An exposed β-strand poses a particular chemical problem for a binder. Its backbone offers hydrogen bonds, but water can supply those too, so a partner must also fit the side chains around it. In this S24 family peptidase from Aeromonas, the strand around A36 lay among aromatic groups (F8, F37, W41, W137, F142) and positive charges (R38, R44, R56, K140). The binder had to cover the former while accommodating the latter.

Target sequence: MTYQSDEFTTIPAYQVEASAGHGSQITDEAMAEQMAFRTDWLRREGFDPAKMAVIRAKGDSMEPTINDGDVILVRLKNGEAPRDGLYVLRLDGGLFVKRLQFDLGGVRIISDNPLYKSRDLSKAELAELDLVGRVVWAGKKF

Starting design, a 66-residue minibinder: ERLVTMEEAREIIEKFLGGPTFKKLFEENGYYYALVEKGDYVYNITIDKEGEVIFIERRRKKRKKQ

Predicted starting complex, target first:
């Protein structure tokens, strides 16, 4: 390995388990699958590692924007009001990536794959949703 | 500002890993994505539009069973 460890920072990676609906850290294979981001890139972008999580996307609902198995970097919820963008939501015990689009009086929850239907929510209904965090970067799985 | 070319991205990865074997290298939205092999490992590397390696994922070849 030719890079220096102080040059790169690891961020915990999680995968959503369908039956439990909670992410589990990928730890029993962590030594064989290491994920790291350049430390000065994280600093320049304002991504505090202590407030970030890496989630491996599952399913096809956000294709072609995010494909099954893609790595996504998520800024965990910090009290900021949500705005248009990609978010990780907890729905029915599961974690999902969706696009939020705000309009007059509400928000549209969008799967970028057109085979999936959008949902319209009022702001009151959105306040009841469990927003896990905002997607700030996505990589590619091979 | 000058954007990094595909050949420049390849050269950056070659210098970074010391002559890996490239399996894939492509550009999407100003980022370069490479799948390369070196030794017992396969690397998934992302380079930004300024030529910085910003993400590395390393996997051991043929030892993953779940």
């Amino acid at each position: 390995m030719t890079y220096q460890s102080d040059e790169f920072t690891t961020i915990p990676a999680y995968q959503v388990e369908a039956s439990a609906g909670h992410g589990s850290q990928i730890t029993d294979e962590a030594m064989a699958e290491q994920m790291a981001f350049r430390t000065d890139w994280l600093r320049r972008e304002g991504f505090d590692p202590a407030k970030m999580a890496v989630i491996r996307a599952k399913g096809d609902s956000m294709e072609p924007t995010i494909n099954d198995g893609d790595v996504i970097l998520v800024r965990l919820k910090n009290g900021e009001a949500p705005r248009d963008g990609l978010y990780v939501l907890r729905l029915d015990g599961g974690l999902f990536v969706k696009r939020l689009q705000f309009d007059l009086g509400g928000v549209r929850i969008i799967s970028d794959n057109p085979l999936y239907k959008s949902r319209d929510l009022s702001k009151a209904e959105l306040a009841e949703l469990d927003l896990v965090g905002r997607v700030v970067w996505a990589g590619k799985k091979f | 500002e000058r954007l990094v070319t595909m050949e420049e991205a390849r050269e950056i990865i070659e210098k970074f890993l010391g002559g890996p074997t490239f399996k894939k290298l492509f550009e999407e939205n100003g980022y370069y994505y490479a799948l390369v092999e070196k030794g017992d490992y396969v690397y998934n590397i992302t380079i930004d539009k300024e030529g910085e390696v910003i993400f590395i994922e390393r996997r051991r070849k043929k030892r993953k069973k779940q």

All structures and binding effects described here were predicted by computer, and none was measured in a laboratory.

In the starting model, the binder's fourth strand ran alongside the target's, with I54, I56, R58 and R60 making backbone hydrogen bonds to target R38, A36, Q34 and A32, respectively. Binder F55 lay against target M35, F37, V71 and W137. On one flank, F16 of the binder's helix met target Y3 and F8. On the other, the binder's sheet held the end of the target chain, from K140 to F142.

Each round applied one or more substitutions to the best design so far, called the reference. Substitutions always refer to the binder.

## Round 1: Y33K/I54L

Y33K/I54L weakened the modelled interaction. Y33, on the binder's second strand, had rested against target K140 and F142, whereas lysine found no lasting partner. Binder E28 and N44 also lost their polar bonds to target K140. On the fourth strand, L54 kept the backbone bond and the contact with target W41, and added target W137. Placing a positive charge near the target's lysine may have been the problem, but the two substitutions were not separated.

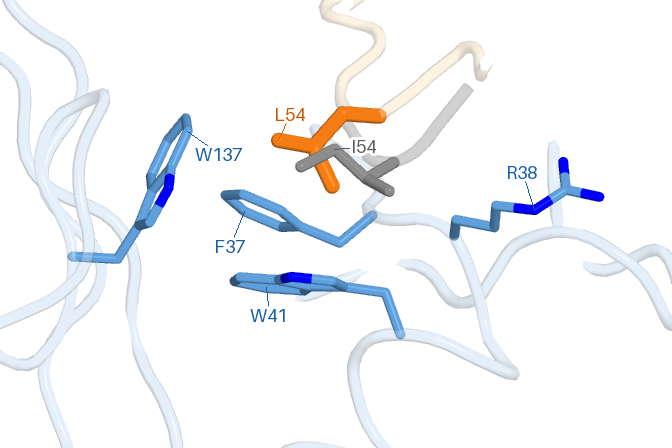
I54L beside target F37, R38, W41 and W137, with the old side chain in gray, the new one in orange and target residues in blue. Here and below, any dashes link polar atoms that lie close in one sampled model; the text goes by what most predictions agree on, which may be fewer bonds.

## Round 2: F16L

F16L scored below the reference. The phenylalanine had extended from the binder's helix to target Y3 and F8. With leucine, the complex could not be modelled reliably, so the new contacts are unknown. A broad ring plausibly suits these aromatic neighbours better than a smaller aliphatic group.

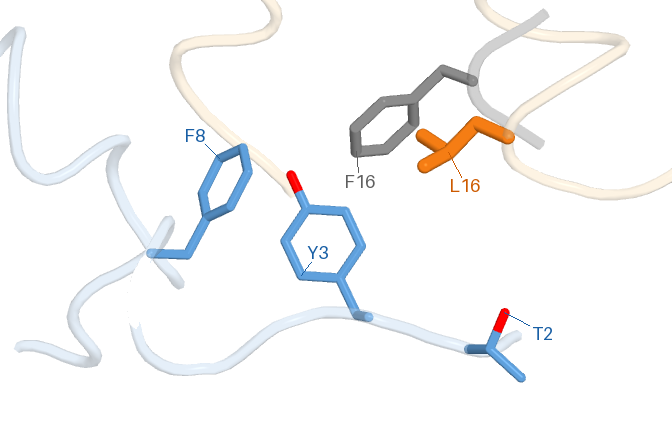
F16L with target T2, Y3 and F8.

## Round 3: I54V

Predicted binding was reduced by I54V. Isoleucine had paired its backbone with target R38 and leaned its side chain on target W41. Valine retains the β-branching that favors strands but is a carbon shorter, and may have covered the tryptophan less well. The variant's placement was too uncertain to confirm this.

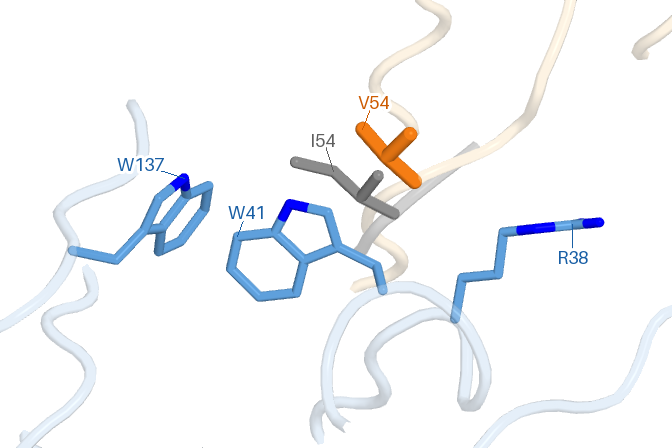
I54V near target R38, W41 and W137.

## Round 4: L17T/N44E

With L17T/N44E, the modelled interaction got weaker. Binder L17 had only grazed target T2, while N44, on the third strand, had hydrogen-bonded to the backbone of target K140 and touched target F142. No dependable arrangement emerged for the variant. Threonine is a poorer helix former than leucine, and glutamate lacks asparagine's side-chain hydrogen-bond donor, so either could have contributed.

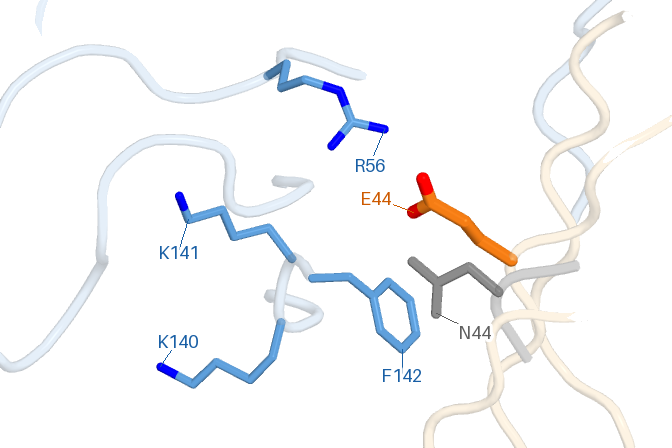
N44E with target R56, K140, K141 and F142.

## Round 5: Y33F/N44L

Y33F/N44L improved predicted binding and became the new reference. The ring at binder position 33 now lay on target G139 and K140 instead of K140 and F142. L44 gave up asparagine's hydrogen bond and settled against target K141 and F142. Nearby, binder F26 moved from target F142 to K140, and binder V42 took up contact with F142 as K24 lost it.

Both substitutions removed polar groups. A likely reading is that the target's tail suited a more hydrophobic cradle, since even lysine has a long hydrocarbon stem to pack against. The gain belongs to the pair, as neither was tried alone.

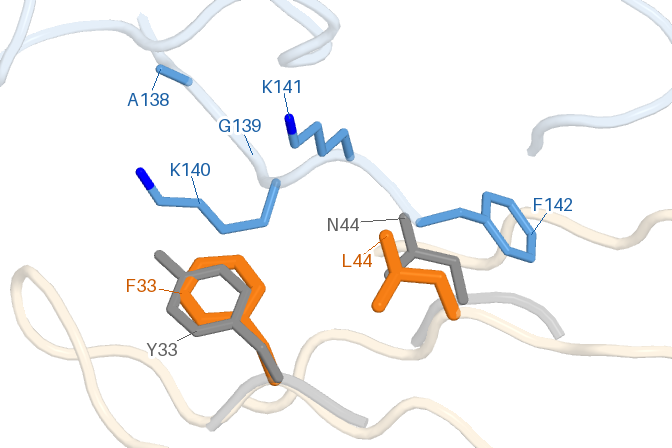
Y33F/N44L alongside the target segment from A138 to F142.

## Round 6: F26N

F26N scored far below the new reference. The ring on the binder's first strand had lain against target K140, and asparagine made no persistent contact. Binder L35 and V42 also lost target F142, and L44 lost target K141. The phenylalanine therefore seemed to support the seating of the whole tail.

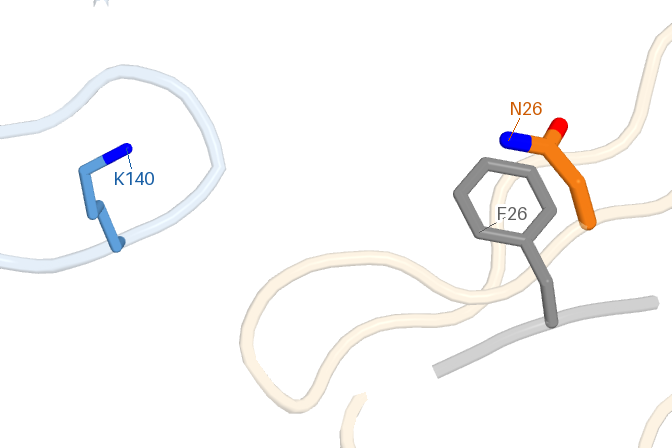
F26N and target K140.

## Round 7: Y32F/K49L

Predicted binding fell with Y32F/K49L. Neither position, on the binder's second strand and in a loop respectively, held a stable contact with the target before or after. Binder I56 lost its contact with target Y3, but the contacts offer no clear explanation for the result.

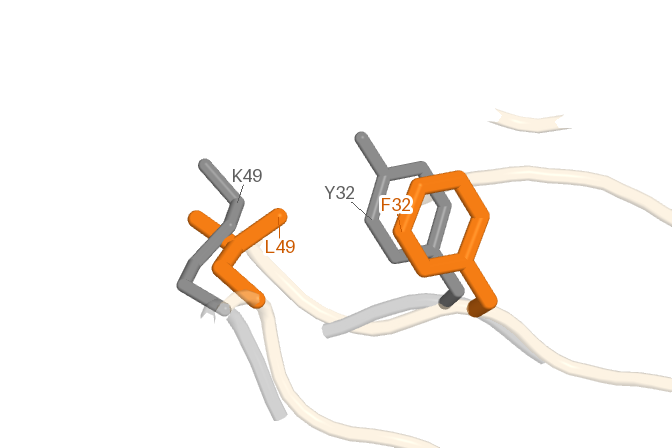
Y32F/K49L, with no target residue close enough to be drawn.

## Round 8: D48I

The modelled interaction got stronger with D48I, which joined Y33F/N44L in the reference. The aspartate, in a binder loop, had formed a salt bridge with target R44, while isoleucine only brushed target W41 and R44. Binder I56 lost target Y3 here too.

Such light contact does not readily explain the gain. An exposed salt bridge can be worth little, however, because both charges must shed some water to form it. In the resulting design, target R44 also had a partner in binder E52, which may have made the aspartate dispensable.

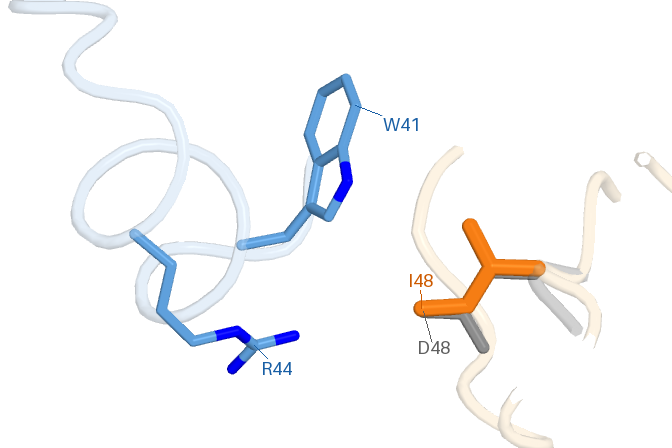
D48I next to target W41 and R44.

## Round 9: R59S

R59S sharply reduced predicted binding. The arginine, on the binder's fourth strand, had packed against target F142 despite sitting near the like charge of target R56. Serine scarcely reached target E33, and the binder shifted, with V42 and E57 also losing target F142. Arginine's contact with the ring apparently outweighed any repulsion.

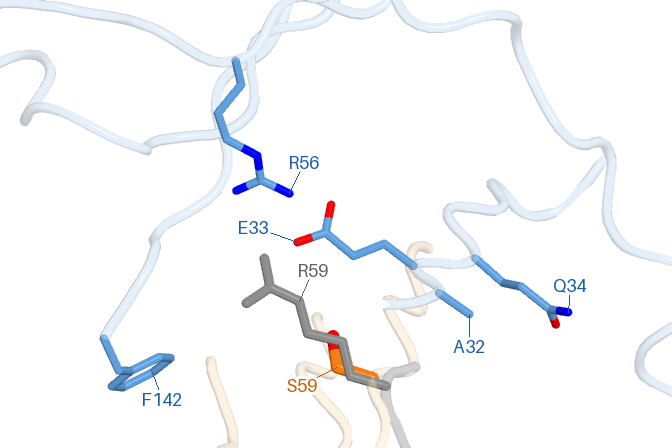
R59S among target A32, E33, Q34, R56 and F142.

## Round 10: L44V

L44V scored below the reference. Both leucine and valine touched target F142, but the surroundings changed: binder V42, E57 and R59 lost that ring, while K24 and F26 gained it. The shorter side chain seems to have seated the target's last residue differently, so keeping a contact did not mean keeping the fit.

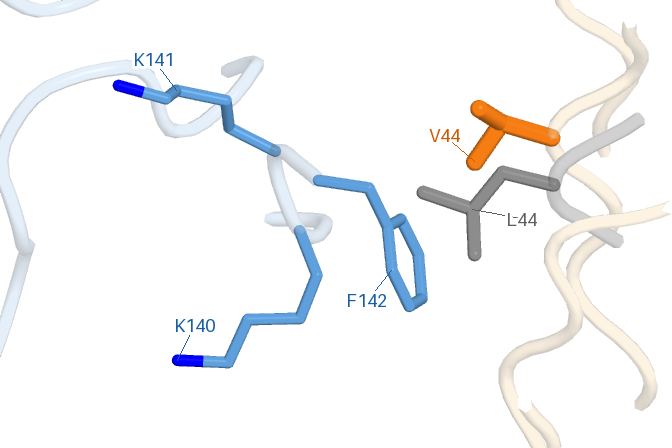
L44V beside target K140, K141 and F142.

## Round 11: E57Q

E57Q made the modelled interaction weaker. The glutamate, on the binder's fourth strand, had packed on target M35 and F142 and formed a salt bridge with target R56. Glutamine kept the packing and added a hydrogen bond to the backbone of target K140, but the salt bridge was gone. Because the two side chains are similar in shape, the result points to the value of the negative charge.

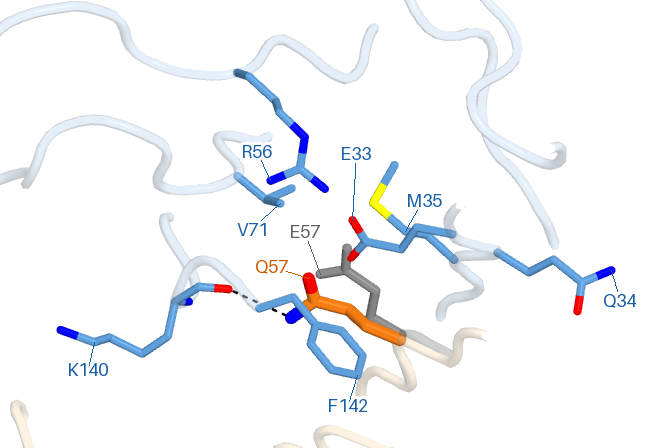
E57Q with target residues including M35, R56, K140 and F142.

## Round 12: Y31F

Predicted binding was reduced with Y31F. The tyrosine, on the binder's second strand, had both packed against and hydrogen-bonded to target W137. Phenylalanine preserved only the packing. The hydroxyl was probably useful here, although the same exchange at binder position 33 had been part of an improvement.

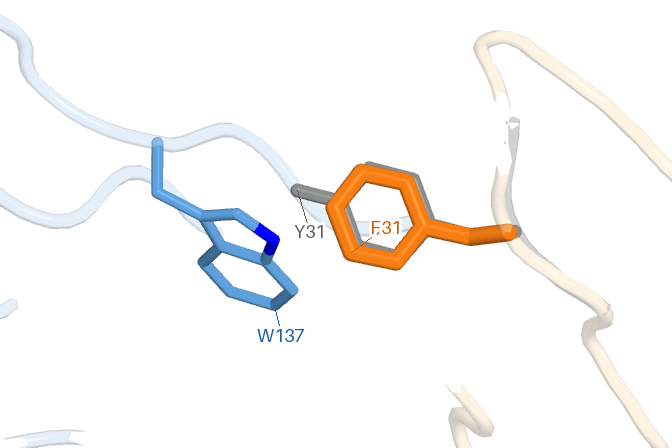
Y31F against target W137.

## Round 13: F26E/E57L

F26E/E57L made the modelled interaction much weaker. Binder E26 replaced the ring's packing on target K140 with a salt bridge, and also touched target F142. L57 kept target M35 and reached target E33, but lost target F142 and the bridge to target R56. The damage cannot be apportioned, though it agrees with rounds 6 and 11, where removing the ring or the charge alone was unfavorable.

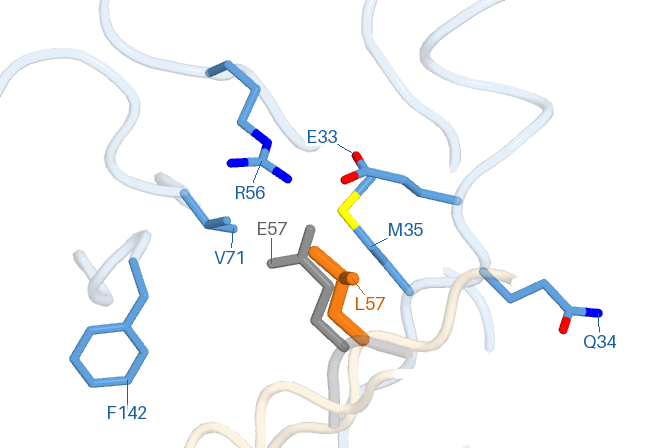
E57L with target residues including E33, M35, R56 and F142.

## Round 14: Y43D

Y43D fell far below the reference. The tyrosine, on the binder's third strand, had made only glancing contact with target F142. Aspartate packed against and hydrogen-bonded to target Y3, and binder F16 and K38 gained contacts near the start of the target chain, while V42 lost target F142. These additions did not explain the outcome. Aspartate is a poor strand former and may have disturbed the binder's own sheet.

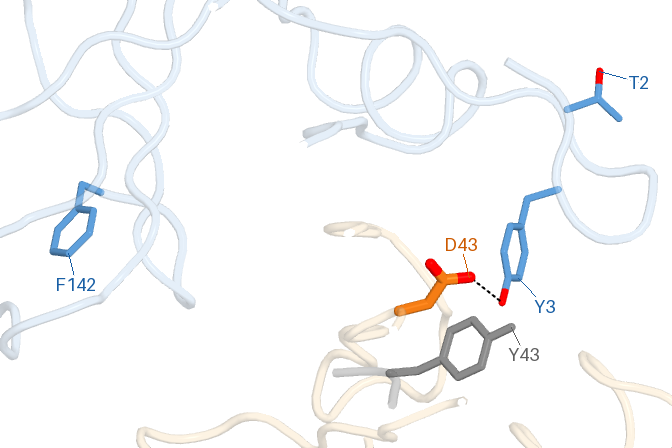
Y43D with target T2, Y3 and F142.

## Round 15: K24Q/L44V

Predicted binding dropped steeply with K24Q/L44V, and the binder could not be placed with confidence. In the reference, L44 had packed on target F142, while K24, on the first strand, had no regular partner on the target. L44V alone had cost less, which suggests that K24Q added to the loss for reasons the contacts do not reveal.

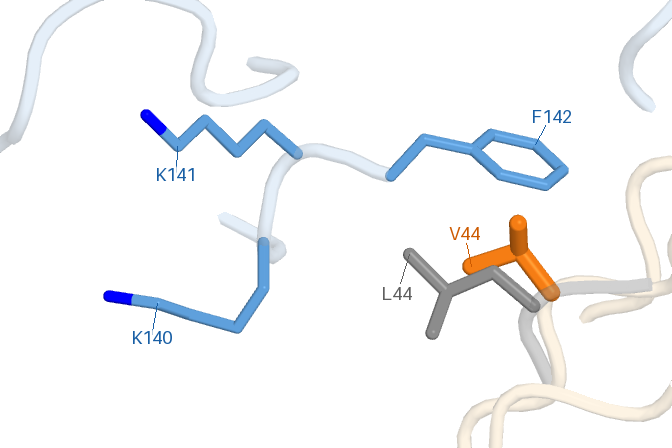
L44V near target K140, K141 and F142, with the variant laid onto the earlier design's pose.

## Round 16: F55I

F55I greatly weakened the modelled interaction. From the middle of the binder's pairing strand, phenylalanine had reached target M35, A36, F37, V71 and W137. The isoleucine variant gave no trustworthy model of the complex. Isoleucine is hydrophobic and well suited to strands, so the likely deficit was the size and flat shape needed to fill this patch.

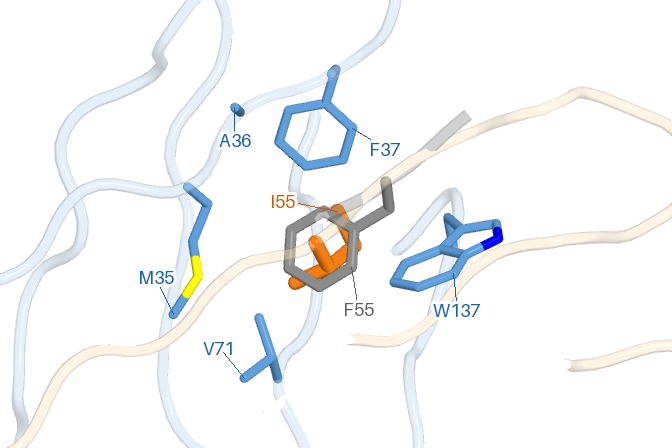
F55I among target M35, A36, F37, V71 and W137.

## Round 17: R59M

R59M scored well below the reference, another large loss. Methionine lacked arginine's contact with target F142 and only skimmed target E33. Binder V42 and E57 again lost target F142. With both a short polar residue and a long nonpolar one faring badly, arginine's flat, charged guanidinium group, which can associate with aromatic rings, appeared to matter.

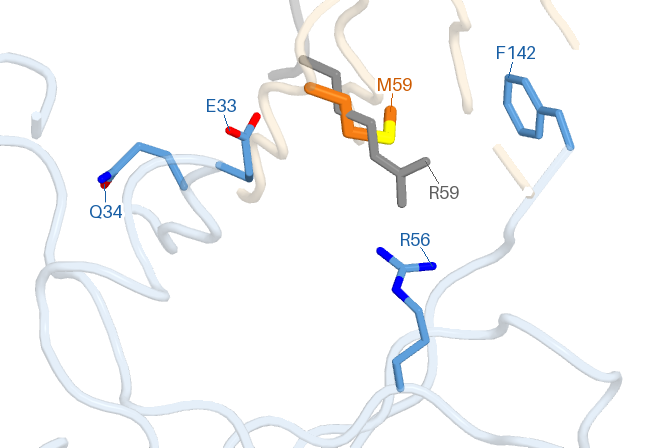
R59M with target E33, Q34, R56 and F142.

## Round 18: E52P

Predicted binding was greatly reduced by E52P. The glutamate, in the loop leading into the binder's fourth strand, had formed a salt bridge with target R44. Proline removes that charge and restricts the backbone just ahead of the paired segment. Either effect could be responsible, and the variant's position remained too doubtful to distinguish them.

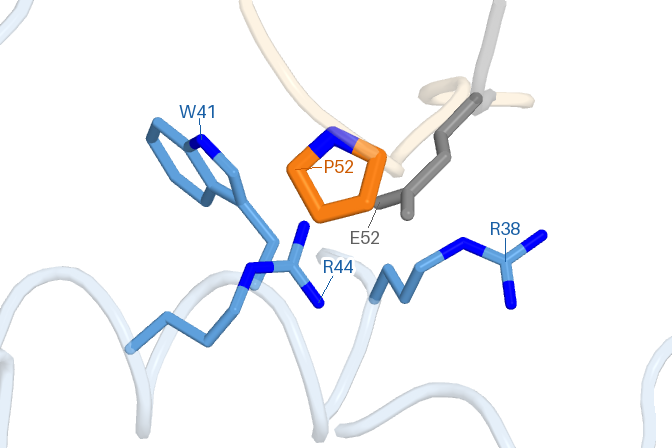
E52P near target R38, W41 and R44, with the variant laid onto the earlier design's pose.

## Round 19: I56F

The modelled interaction got weaker with I56F. Binder I56 had touched target F8 and bonded to the backbone of target A36. Phenylalanine kept both and added packing on target Y3 and A36. The extra contact leaves the loss unexplained, although the larger ring may have fitted awkwardly.

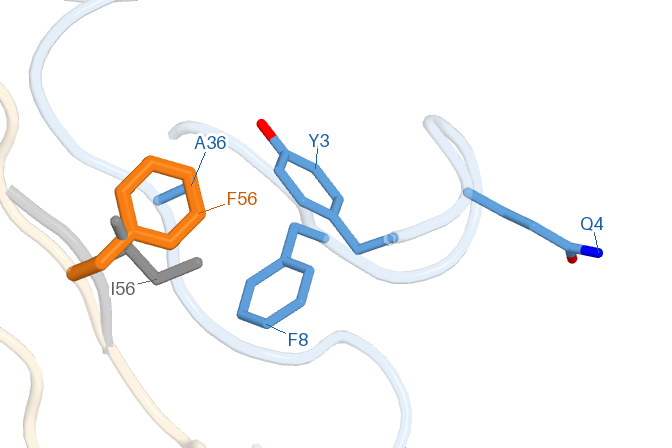
I56F with target Y3, Q4, F8 and A36.

## The final design and the target's preferences

The best design overall was the reference established in round 8, carrying Y33F/N44L/D48I. It scored far above the starting design, and its interface was modelled with confidence.

Final sequence: ERLVTMEEAREIIEKFLGGPTFKKLFEENGYYFALVEKGDYVYLITIIKEGEVIFIERRRKKRKKQ

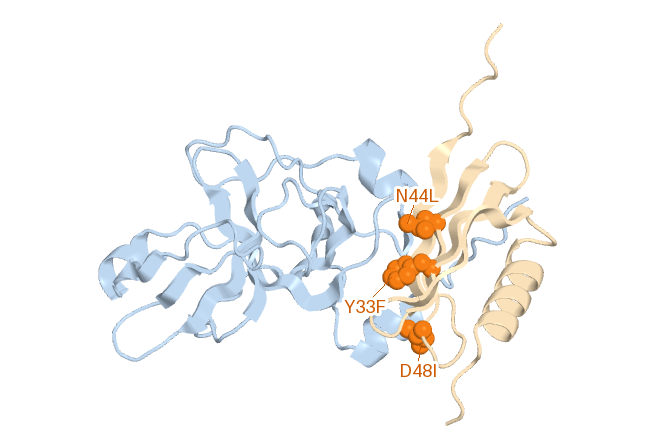
The whole final complex, with the target in pale blue, the binder in pale orange and side chains that differ from the start as orange spheres.

The predictions favored a binder strand paired with target Q34, A36 and R38 through binder positions 58, 56 and 54. At its centre, they favored phenylalanine at 55 for the patch around target F37 and W137, with isoleucine on either side. Binder F16 supplied a ring for target F8, and Y31 supplied both a ring and a hydrogen bond for target W137.

For the target's tail, the models preferred a largely hydrophobic cradle: binder F26 and F33 against target K140, and binder L35, V42 and L44 around target F142, joined by arginine at 59. Acidic side chains belonged at binder 57, facing target R56, and probably at 52, facing target R44, with E28 pairing with target K140. At binder 48, isoleucine was preferred to an acid.

The predictions argued against shrinking the hydrophobic side chains at binder positions 16, 44, 54 and 55, enlarging 56 to phenylalanine, or making 26 polar. They also disfavored aspartate at 43, proline at 52 and replacing R59 merely to relieve a like-charge contact. An added hydrogen bond or salt bridge was no guarantee of stronger predicted binding, particularly when the packing around target F142 was disturbed.